# Designing a two-helix binder for a Hikeshi-like domain

The target is a Hikeshi-like domain-containing protein from vascular plants. Hikeshi proteins are best known for carrying Hsp70 into the nucleus under heat stress. The site considered here is a helical surface, and its chemistry pulls two ways. Most of it is greasy, lined with leucine, valine, alanine, phenylalanine and tryptophan, yet acidic residues sit among them. A binder must bury oily side chains without leaving those acids unanswered.

Every structure and outcome below is computed by a prediction model; none has been tested by experiment.

Target sequence: MFGVVFPNRSFPMDISAFSQIDTFHWILDMNTFVGEAYDQVRELCIFLLNDFTLPPDKALAVYIQSPGCPFVFCGAVTLTRPSAVLTLAWPEPGGSLTPQLQITGPDAPPMSAKIGVSVEELASLPSLDVTAEKRIERLALKVGESLFNFMQSFCGVDGSKLVVPMDILDRWFKKFQDRAKRDPEYLKGFAL

Starting binder sequence: NNEEEIEKEKRKKSYLQILLEYLQKQLKKTPPGDPMYRVLKFLIRVLKYVIRRIERRIRRLEAQ

In silico complex, binder last:
């Protein structure tokens, strides 16, 4: 049905590497798979195999669970987007790290990081790649704040009214063009 | 107070709307083969997103 690979860290794996919880849900325990700390594994490639049993209104959703945390949605693949490299943004564990870890003792169940894969309604998912959407949002706010501060720095006060120089936008645009020409890498932080 | 915050957000939106319209005019002057074409399309998408977020914030403040 599907396969996964951790880029630069694993061979490709099929569904047999997962524990199937029910017809539509699979779990991978990171402790039994990786030879290093789970939080250093930050990418997952997931892909549908040639077996196209996934209905067009469904998606194969990917979740991660840091120890002691709830599952967090990462992204999904569909029949029209059958493969993706998703970022695994492992949340910090909830609650105390030092005394509660020491106090939980041998009677507490082992806490392990997990990757969950489930078949879900495509219409119910917030996006197909949560980290890419958050990066766009972060960039949008940073650029908007920068542009607002630039415009505001040229505003004066005449009584109670704001005064904006007429050529401020042309000056800003010229500086932006010159920077983009001199440094092609300048815009990589803005590219998606 | 909410009325002062609403006016602050509306002013911010007005500045960004002016910038958005300016960049849209610049895009019309820019051929698709120019490296600036993709940059302008990106900035326009960014401004639309930020303006939409400000509009949602204004609506939340007005509903309080």
């Amino acid at each position: 049905m599907f396969g996964v690979v951790f880029p630069n860290r694993s061979f490709p794996m099929d569904i047999s590497a997962f524990s199937q919880i029910d017809t539509f849900h699979w779990i991978l325990d990171m402790n039994t798979f990786v030879g290093e700390a789970y939080d250093q594994v930050r990418e997952l490639c997931i892909f549908l195999l040639n077996d196209f049993t996934l209905p067009p209104d469904k998606a194969l959703a990917v979740y991660i669970q840091s120890p002691g945390c709830p599952f967090v949605f990462c992204g999904a693949v569909t029949l029209t987007r059958p493969s993706a490299v998703l970022t695994l943004a492992w949340p910090e564990p909830g609650g105390s790290l030092t005394p509660q870890l020491q106090i939980t003792g041998p009677d507490a169940p082992p806490m392990s990081a997990k990757i969950g894969v489930s078949v879900e309604e495509l219409a119910s998912l917030p996006s197909l790649d949560v980290t890419a959407e958050k990066r766009i949002e972060r960039l949008a706010l940073k650029v908007g704040e920068s542009l607002f501060n630039f415009m505001q720095s040229f505003c004066g006060v005449d009584g109670s009214k704001l005064v904006v120089p007429m050529d401020i936008l042309d000056r800003w645009f010229k500086k932006f063009q010159d920077r983009a020409k001199r440094d092609p890498e300048y815009l990589k932080g803005f590219a998606l | 107070n909410n009325e002062e915050e609403i006016e602050k957000e509306k002013r911010k939106k007005s500045y960004l709307q002016i910038l958005l319209e300016y960049l849209q005019k610049q895009l019309k002057k820019t051929p698709p083969g120019d490296p600036m074409y993709r940059v302008l399309k990106f900035l326009i998408r960014v401004l639309k997103y930020v303006i939409r977020r400000i509009e949602r914030r204004i609506r939340r403040l007005e509903a309080q």

On the target, the acids to note are Glu133, Glu137 and Asp170, and the aromatic cluster is Trp172, Phe173 and Phe176. The binder is a 64-residue minibinder: two helices joined by a short turn. At the outset, the model finds no position for it on the target that can be trusted. Each round is judged against the parent sequence, the best design up to that point.

## Lys12 to Gln, Gln26 to Arg, Phe42 to Met and Tyr49 to Phe

Together, these four mutations are expected to weaken binding. The first two lie on helix 1 and the others on helix 2. None of the four positions has a dependable contact before or after, so the contacts cannot explain the result. The parent sequence stays as it was.

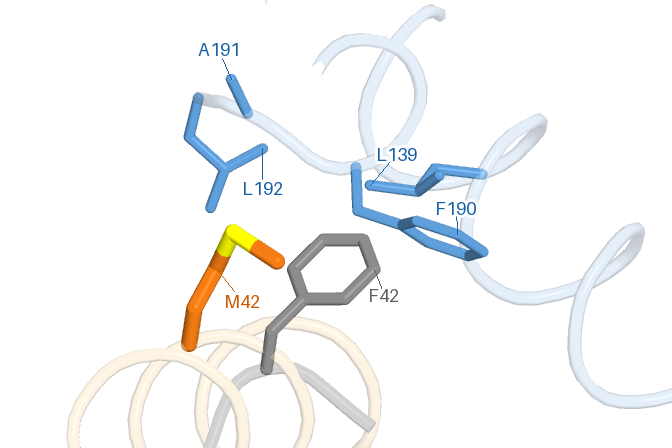
Phe42 to Met near target residues Leu139, Phe190, Ala191 and Leu192, with the old side chain gray, the new one orange and the target blue. Throughout, dashed lines are the polar contacts of just the one model drawn; the text follows the consensus of the predictions, so the two can differ.

## Tyr15 to Leu, Leu16 to Phe and Tyr22 to Asn

If this trio is introduced, the predicted verdict for binding is impairment. All three residues are on helix 1, and two tyrosines are lost. The binder's placement remains unsettled, so no particular contact can be blamed. The parent sequence is kept.

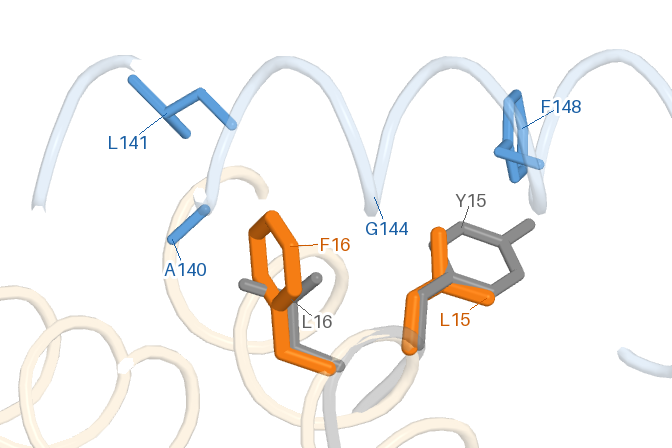
Tyr15 to Leu and Leu16 to Phe near target residues Ala140, Leu141, Gly144 and Phe148, with the old binder laid onto the new pose.

## Arg11 to Lys, Tyr22 to Trp, Leu40 to Met and Val50 to Leu

In this variant, the bond with the target is predicted to be weaker than in the parent sequence. The swaps are mild: positive for positive on helix 1, aromatic for aromatic at 22, and oily for oily at both helix 2 positions. With no reliable contacts on either side of the change, the cause stays open. Nothing is carried forward.

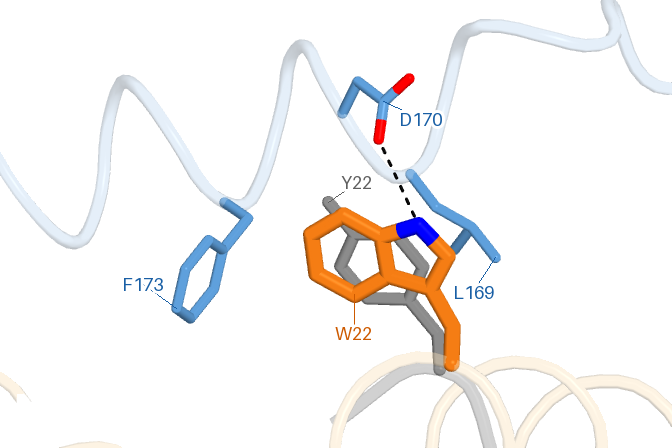
Tyr22 to Trp near target residues Leu169, Asp170 and Phe173.

## Tyr15 to Phe, Leu40 to Tyr, Phe42 to Arg and Val46 to Trp

There is reason to expect that this set makes binding to the target weaker. Helix 1 loses only a hydroxyl at position 15, while helix 2 takes the larger changes, including a new positive charge at 42 and much more bulk at 46. Either could hurt, but the model shows no trustworthy contacts to decide between them. The parent sequence is unchanged.

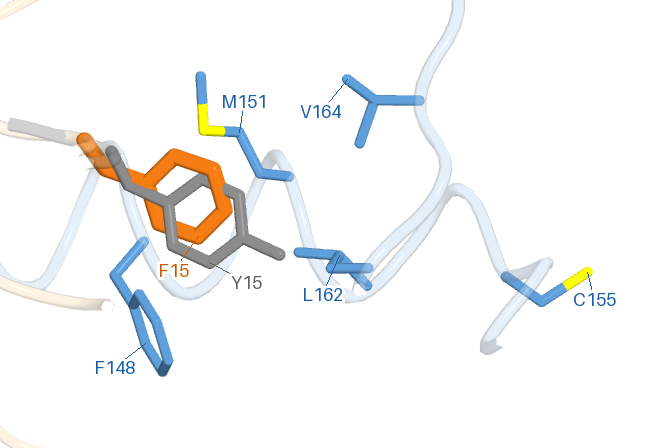
Tyr15 to Phe near target residues Phe148, Met151, Cys155, Leu162 and Val164.

## Tyr15 to Trp, Leu16 to Phe, Tyr22 to Trp and Leu40 to Phe

For this variant, the interface with the target is predicted to bind worse. Three helix 1 positions and one on helix 2 all become large aromatics. Added aromatic surface does not, in this combination, give the binder a settled place on the target. The mutations are dropped.

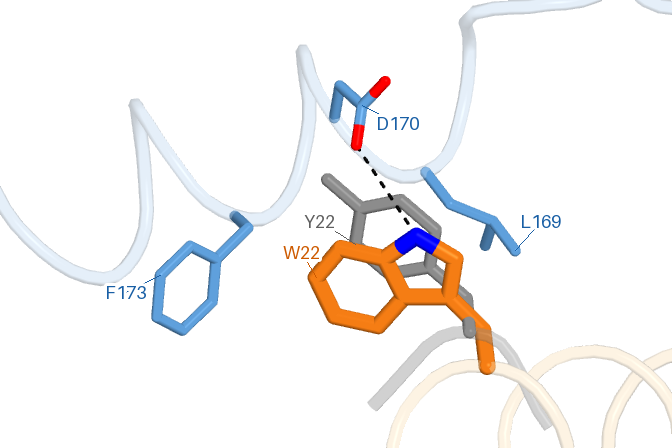
Tyr22 to Trp near target residues Leu169, Asp170 and Phe173.

## Tyr15 to Phe, Leu19 to Met and Gln26 to Tyr

Once these helix 1 mutations are made, the binder is predicted to grip the target more loosely than the parent sequence does. Phe15 and Met19 keep an oily character, and Tyr26 replaces a polar chain with an aromatic one. No dependable contact appears at any of them, which leaves the loss unexplained. The parent sequence stands.

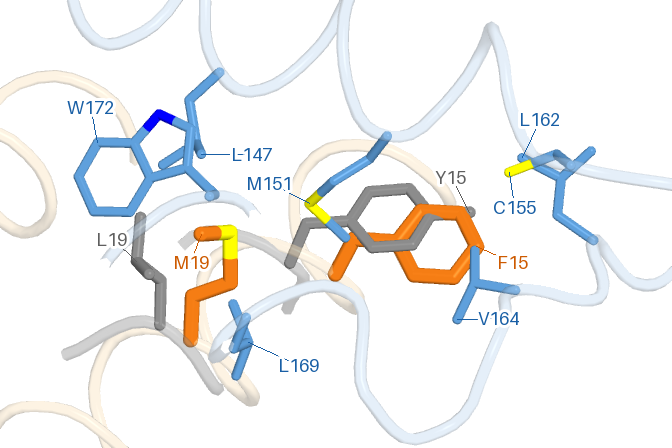
Tyr15 to Phe and Leu19 to Met near target residues Leu147, Met151, Cys155, Leu162, Val164, Leu169 and Trp172.

## Tyr15 to Asp, Leu19 to Val, Val39 to Tyr and Phe42 to Val

This combination is expected to weaken binding. Positions 15 and 19 are on helix 1, 39 and 42 on helix 2. One plausible reason is Asp15, since a negative charge is a poor match for a largely greasy surface, though no reliable contact confirms it. The parent sequence is retained.

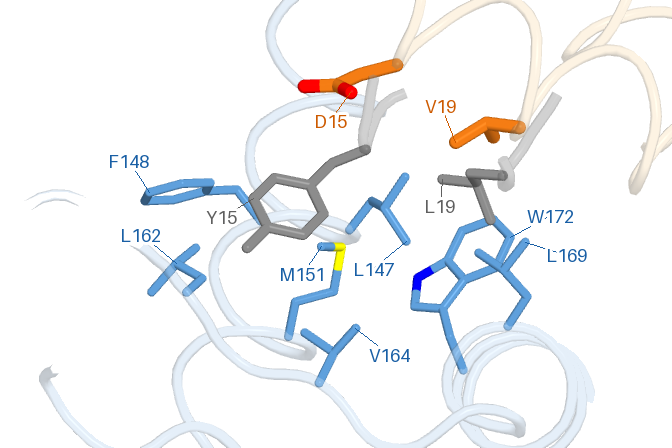
Tyr15 to Asp and Leu19 to Val near target residues Leu147, Phe148, Met151, Leu162, Val164, Leu169 and Trp172.

## Gln26 to Tyr, Met36 to Leu and Val39 to Phe

If these three are introduced, the predicted verdict for binding is again impairment. Position 26 is on helix 1; 36 and 39 are near the start of helix 2. All three new side chains are largely oily, but none gains a contact the model can stand behind, and the contacts give no reason. The parent sequence does not change.

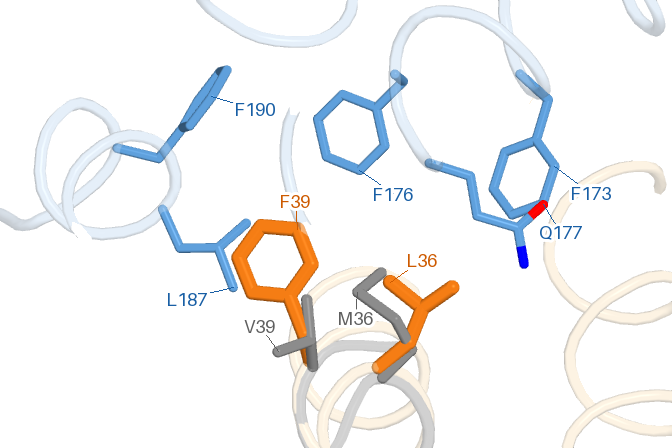
Met36 to Leu and Val39 to Phe near target residues Phe173, Phe176, Gln177, Leu187 and Phe190, with the old binder laid onto the new pose.

## Tyr15 to Phe, Tyr22 to His, Lys28 to Ala and Val50 to Ser

In this variant, the bond with the target is predicted to be weaker than in the parent sequence. Helix 1 carries the first three changes and helix 2 the last, where a small polar serine replaces an oily valine. The binder still has no firm placement, so the cause cannot be read from contacts. The parent sequence remains the starting design.

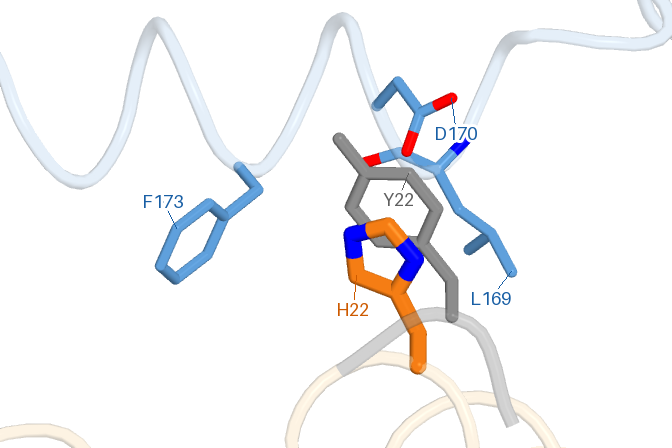
Tyr22 to His near target residues Leu169, Asp170 and Phe173.

## Tyr15 to Phe, Leu16 to Tyr and Val46 to Ala

There is reason to expect that this trio makes binding to the target far stronger. The binder now takes a confident position. On helix 1, Phe15 lies against the target's Gly144, Leu147, Phe148 and Met151, and Tyr16 meets Leu141 and Gly144. On helix 2, Ala46 nestles against Ile136 and Ala140.

Tyr15 to Phe also featured in rounds that lost ground, so it does not guarantee a gain. A small residue at 46 may suit a crowded spot, but no variant separates the three. All are carried forward in the new parent sequence.

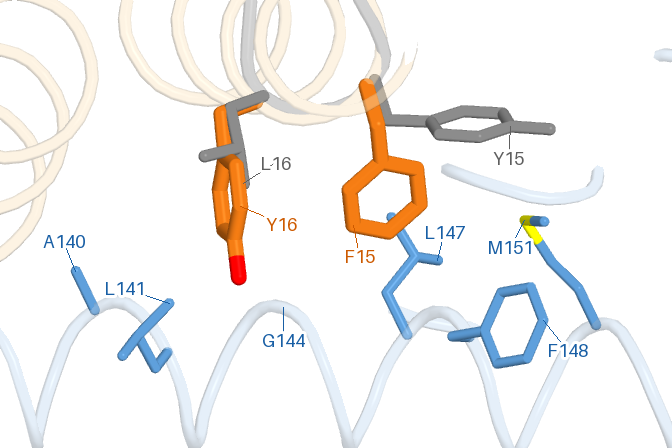
Tyr15 to Phe and Leu16 to Tyr near target residues Ala140, Leu141, Gly144, Leu147, Phe148 and Met151, with the old binder laid onto the new pose.

## Gln26 to Asn, Met36 to Phe, Phe42 to Glu and Arg53 to Lys

For this variant, the interface with the target is predicted to bind better. Asn26, on helix 1, keeps its predecessor's contact with Phe173. On helix 2, Phe36 holds on to Phe176 and Gln177, trading Phe173 for Ala180. Glu42 gives up Leu139 for Leu192, and Lys53 preserves the salt bridge to Glu137.

Elsewhere, Tyr16 loses Gly144 and Val39 loses Phe176. The larger aromatic surface at 36 may help, but the credit is shared. All four mutations join the parent sequence.

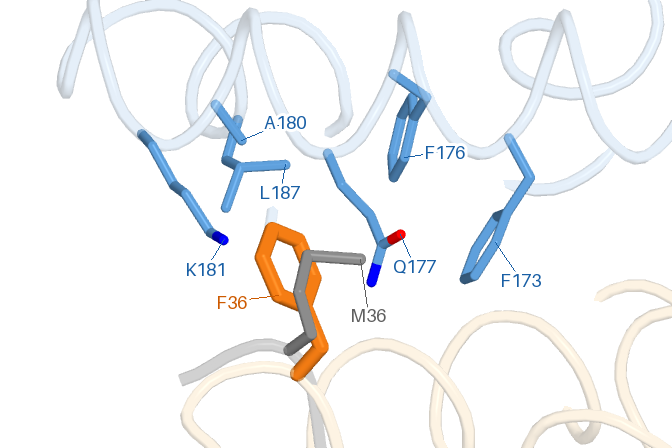
Met36 to Phe near target residues Phe173, Phe176, Gln177, Ala180, Lys181 and Leu187.

## Ile18 to Phe, Leu19 to Tyr, Ala46 to Ile and Leu47 to Ala

Once these mutations are made, the binder is predicted to grip the target far more loosely than the parent sequence does. On helix 1, Leu19 had rested on Leu147 and Trp172, with Ile18 only grazing Leu169. On helix 2, Ala46 had sat against Ile136, Leu139 and Ala140, beside a light touch from Leu47 on Ala140 and Val143.

The confident placement disappears, and these contacts with it. Extra bulk at 46 is one possible reason. The parent sequence is kept.

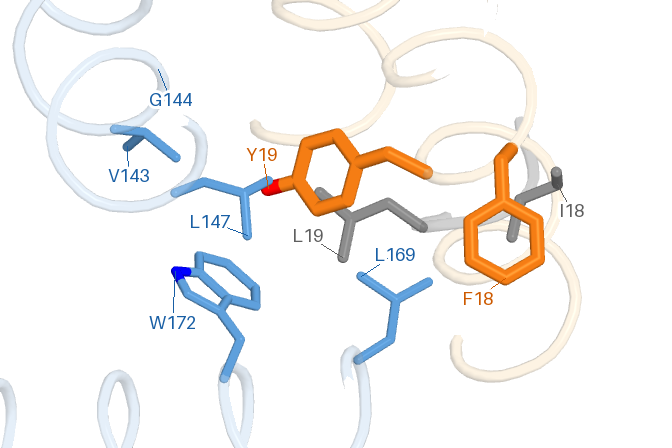
Leu19 to Tyr and Ile18 to Phe near target residues Val143, Gly144, Leu147, Leu169 and Trp172.

## Tyr16 to Ile, Leu19 to Arg, Tyr22 to Trp and Lys53 to Leu

This set is expected to weaken binding severely. In the parent sequence, Tyr22 hydrogen-bonds to Asp170 and to the backbone of Leu169, and also lies against Phe173. Leu19 covers Leu147 and Trp172, Lys53 forms a salt bridge with Glu137, and Tyr16 makes only slight contacts.

After the change, the binder has no dependable position. Leucine at 53 cannot pair with Glu137's charge, which probably contributes, though the other three may too. None is kept.

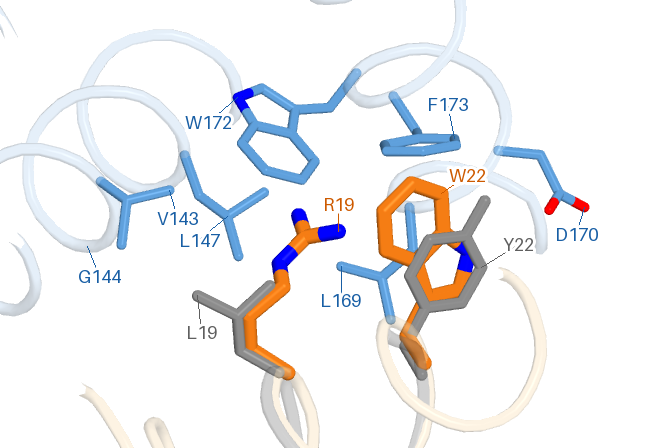
Leu19 to Arg and Tyr22 to Trp near target residues Val143, Gly144, Leu147, Leu169, Asp170, Trp172 and Phe173, with the variant laid onto the earlier design's pose.

## Tyr16 to His, Leu40 to Phe and Val50 to Ile

If these three are introduced, the predicted verdict for binding is marked impairment. Tyr16, on helix 1, had brushed Ala140, Leu141 and Gly144. On helix 2, Leu40 had covered Phe173, and Val50 had met Glu137 and Ala140. The settled placement vanishes, although two of the swaps stay oily; the earlier contacts do not show why the cost is so large. The parent sequence holds.

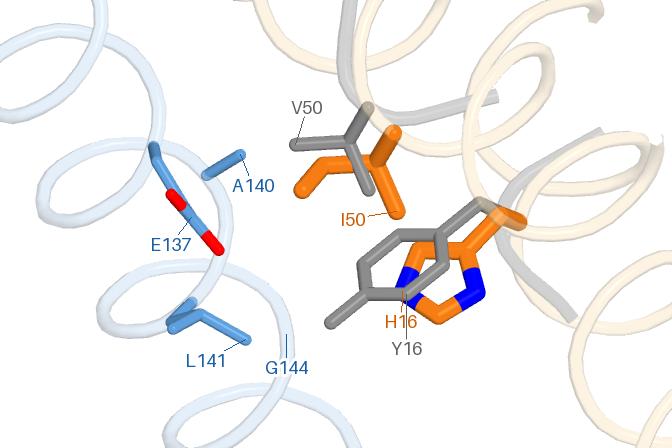
Val50 to Ile and Tyr16 to His near target residues Glu137, Ala140, Leu141 and Gly144.

## Lys8 to Glu, Leu43 to Ile and Arg45 to Tyr

In this variant, the bond with the target is predicted to be stronger than in the parent sequence. Position 8, on helix 1, has no lasting contact either way. On helix 2, Ile43 stays against Val143 and Phe176 but gives up Leu139. Arg45 had touched Ile136 while sitting close to the target's Arg135; Tyr45 makes no steady contact.

Relief from that clash of like charges is a reasonable inference, though the three mutations are not separated. They all enter the parent sequence.

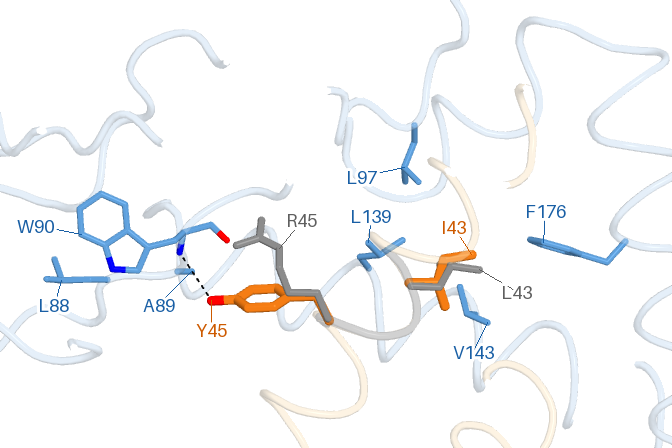
Leu43 to Ile and Arg45 to Tyr near target residues Leu88, Ala89, Trp90, Leu97, Leu139, Val143 and Phe176, with the old binder laid onto the new pose.

## Tyr16 to Arg, Leu40 to Val, Leu47 to Met and Arg52 to Gln

There is reason to expect that this set makes binding to the target weaker. On helix 1, Arg16 loses the faint contacts Tyr16 had with Ala140 and Leu141. On helix 2, Val40 still meets Phe173, Met47 adds Val143 to Ala140, and position 52 touches nothing steadily before or after.

Phe36 gains Leu187 and Glu42 a hydrogen bond to the backbone of Leu192, but Phe15 loses Gly144, Ala46 loses Ile136 and Val50 loses Glu137. Those scattered losses may outweigh the gains. The parent sequence is unchanged.

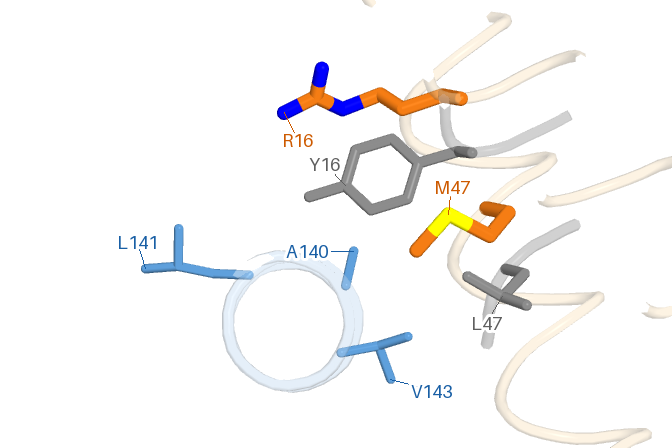
Leu47 to Met and Tyr16 to Arg near target residues Ala140, Leu141 and Val143.

## Asn26 to Val, Phe36 to Tyr and Leu47 to Asp

For this variant, the interface with the target is predicted to bind worse. Val26, on helix 1, keeps Phe173. On helix 2, Tyr36 leaves Phe173, Phe176 and Gln177 for Pro99, Ala180 and Lys181, while Asp47 retains only a trace of Leu47's contact with Ala140. Tyr22 also loses its hydrogen bond to the backbone of Leu169, and Tyr49 its contact with Glu133.

A charged side chain facing Ala140 is a likely part of the problem. The mutations are not carried forward.

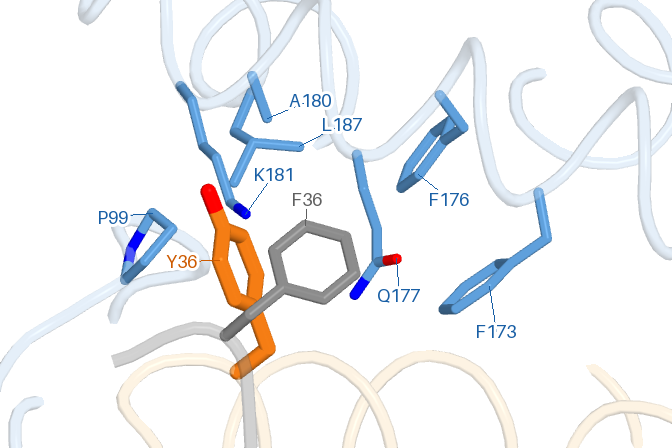
Phe36 to Tyr near target residues Pro99, Phe173, Phe176, Gln177, Ala180, Lys181 and Leu187.

## The best design overall

The best design is the parent sequence that gained Glu8, Ile43 and Tyr45, on top of the two earlier sets of accepted mutations. Its predicted binding is far better than that of the starting design.

Final binder sequence: NNEEEIEEEKRKKSFYQILLEYLQKNLKKTPPGDPFYRVLKEIIYALKYVIRKIERRIRRLEAQ

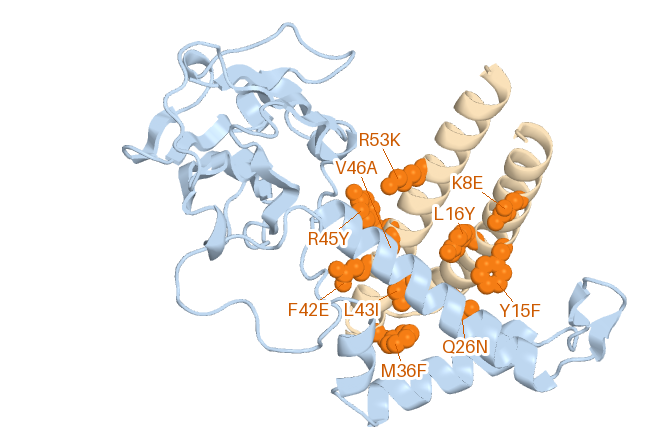
The whole final complex, with the target in pale blue, the binder in pale orange and the side chains that differ from the start as orange spheres.

## What this target wants from a binder

The predictions favor an oily core with a few well-placed polar partners. On helix 1, Phe15 and Leu19 cover Gly144, Leu147 and Trp172; every replacement tried at 19 came in a losing set. Tyr22 combines aromatic surface with hydrogen bonds to Asp170 and the backbone of Leu169, and Asn, His and Trp all fared worse there, always in company.

On helix 2, Phe36, Leu40 and Ile43 serve the Phe173 and Phe176 region. Phenylalanine looks preferable to leucine or tyrosine at 36. Position 46 favors small alanine over tryptophan or isoleucine, and Leu47 is best left alone, since Ala, Met and Asp each appeared in weaker variants. Near Glu137, a positive charge at 53 is favored, with Val50 kept beside it.

The predictions advise against bulk at 46, charge at 19 or 47, and a positive charge at 45 near the target's Arg135. Tyrosine at 16 has the best showing despite its slight contacts. Because mutations always came in groups, each of these preferences is a lead to test singly, not a settled rule.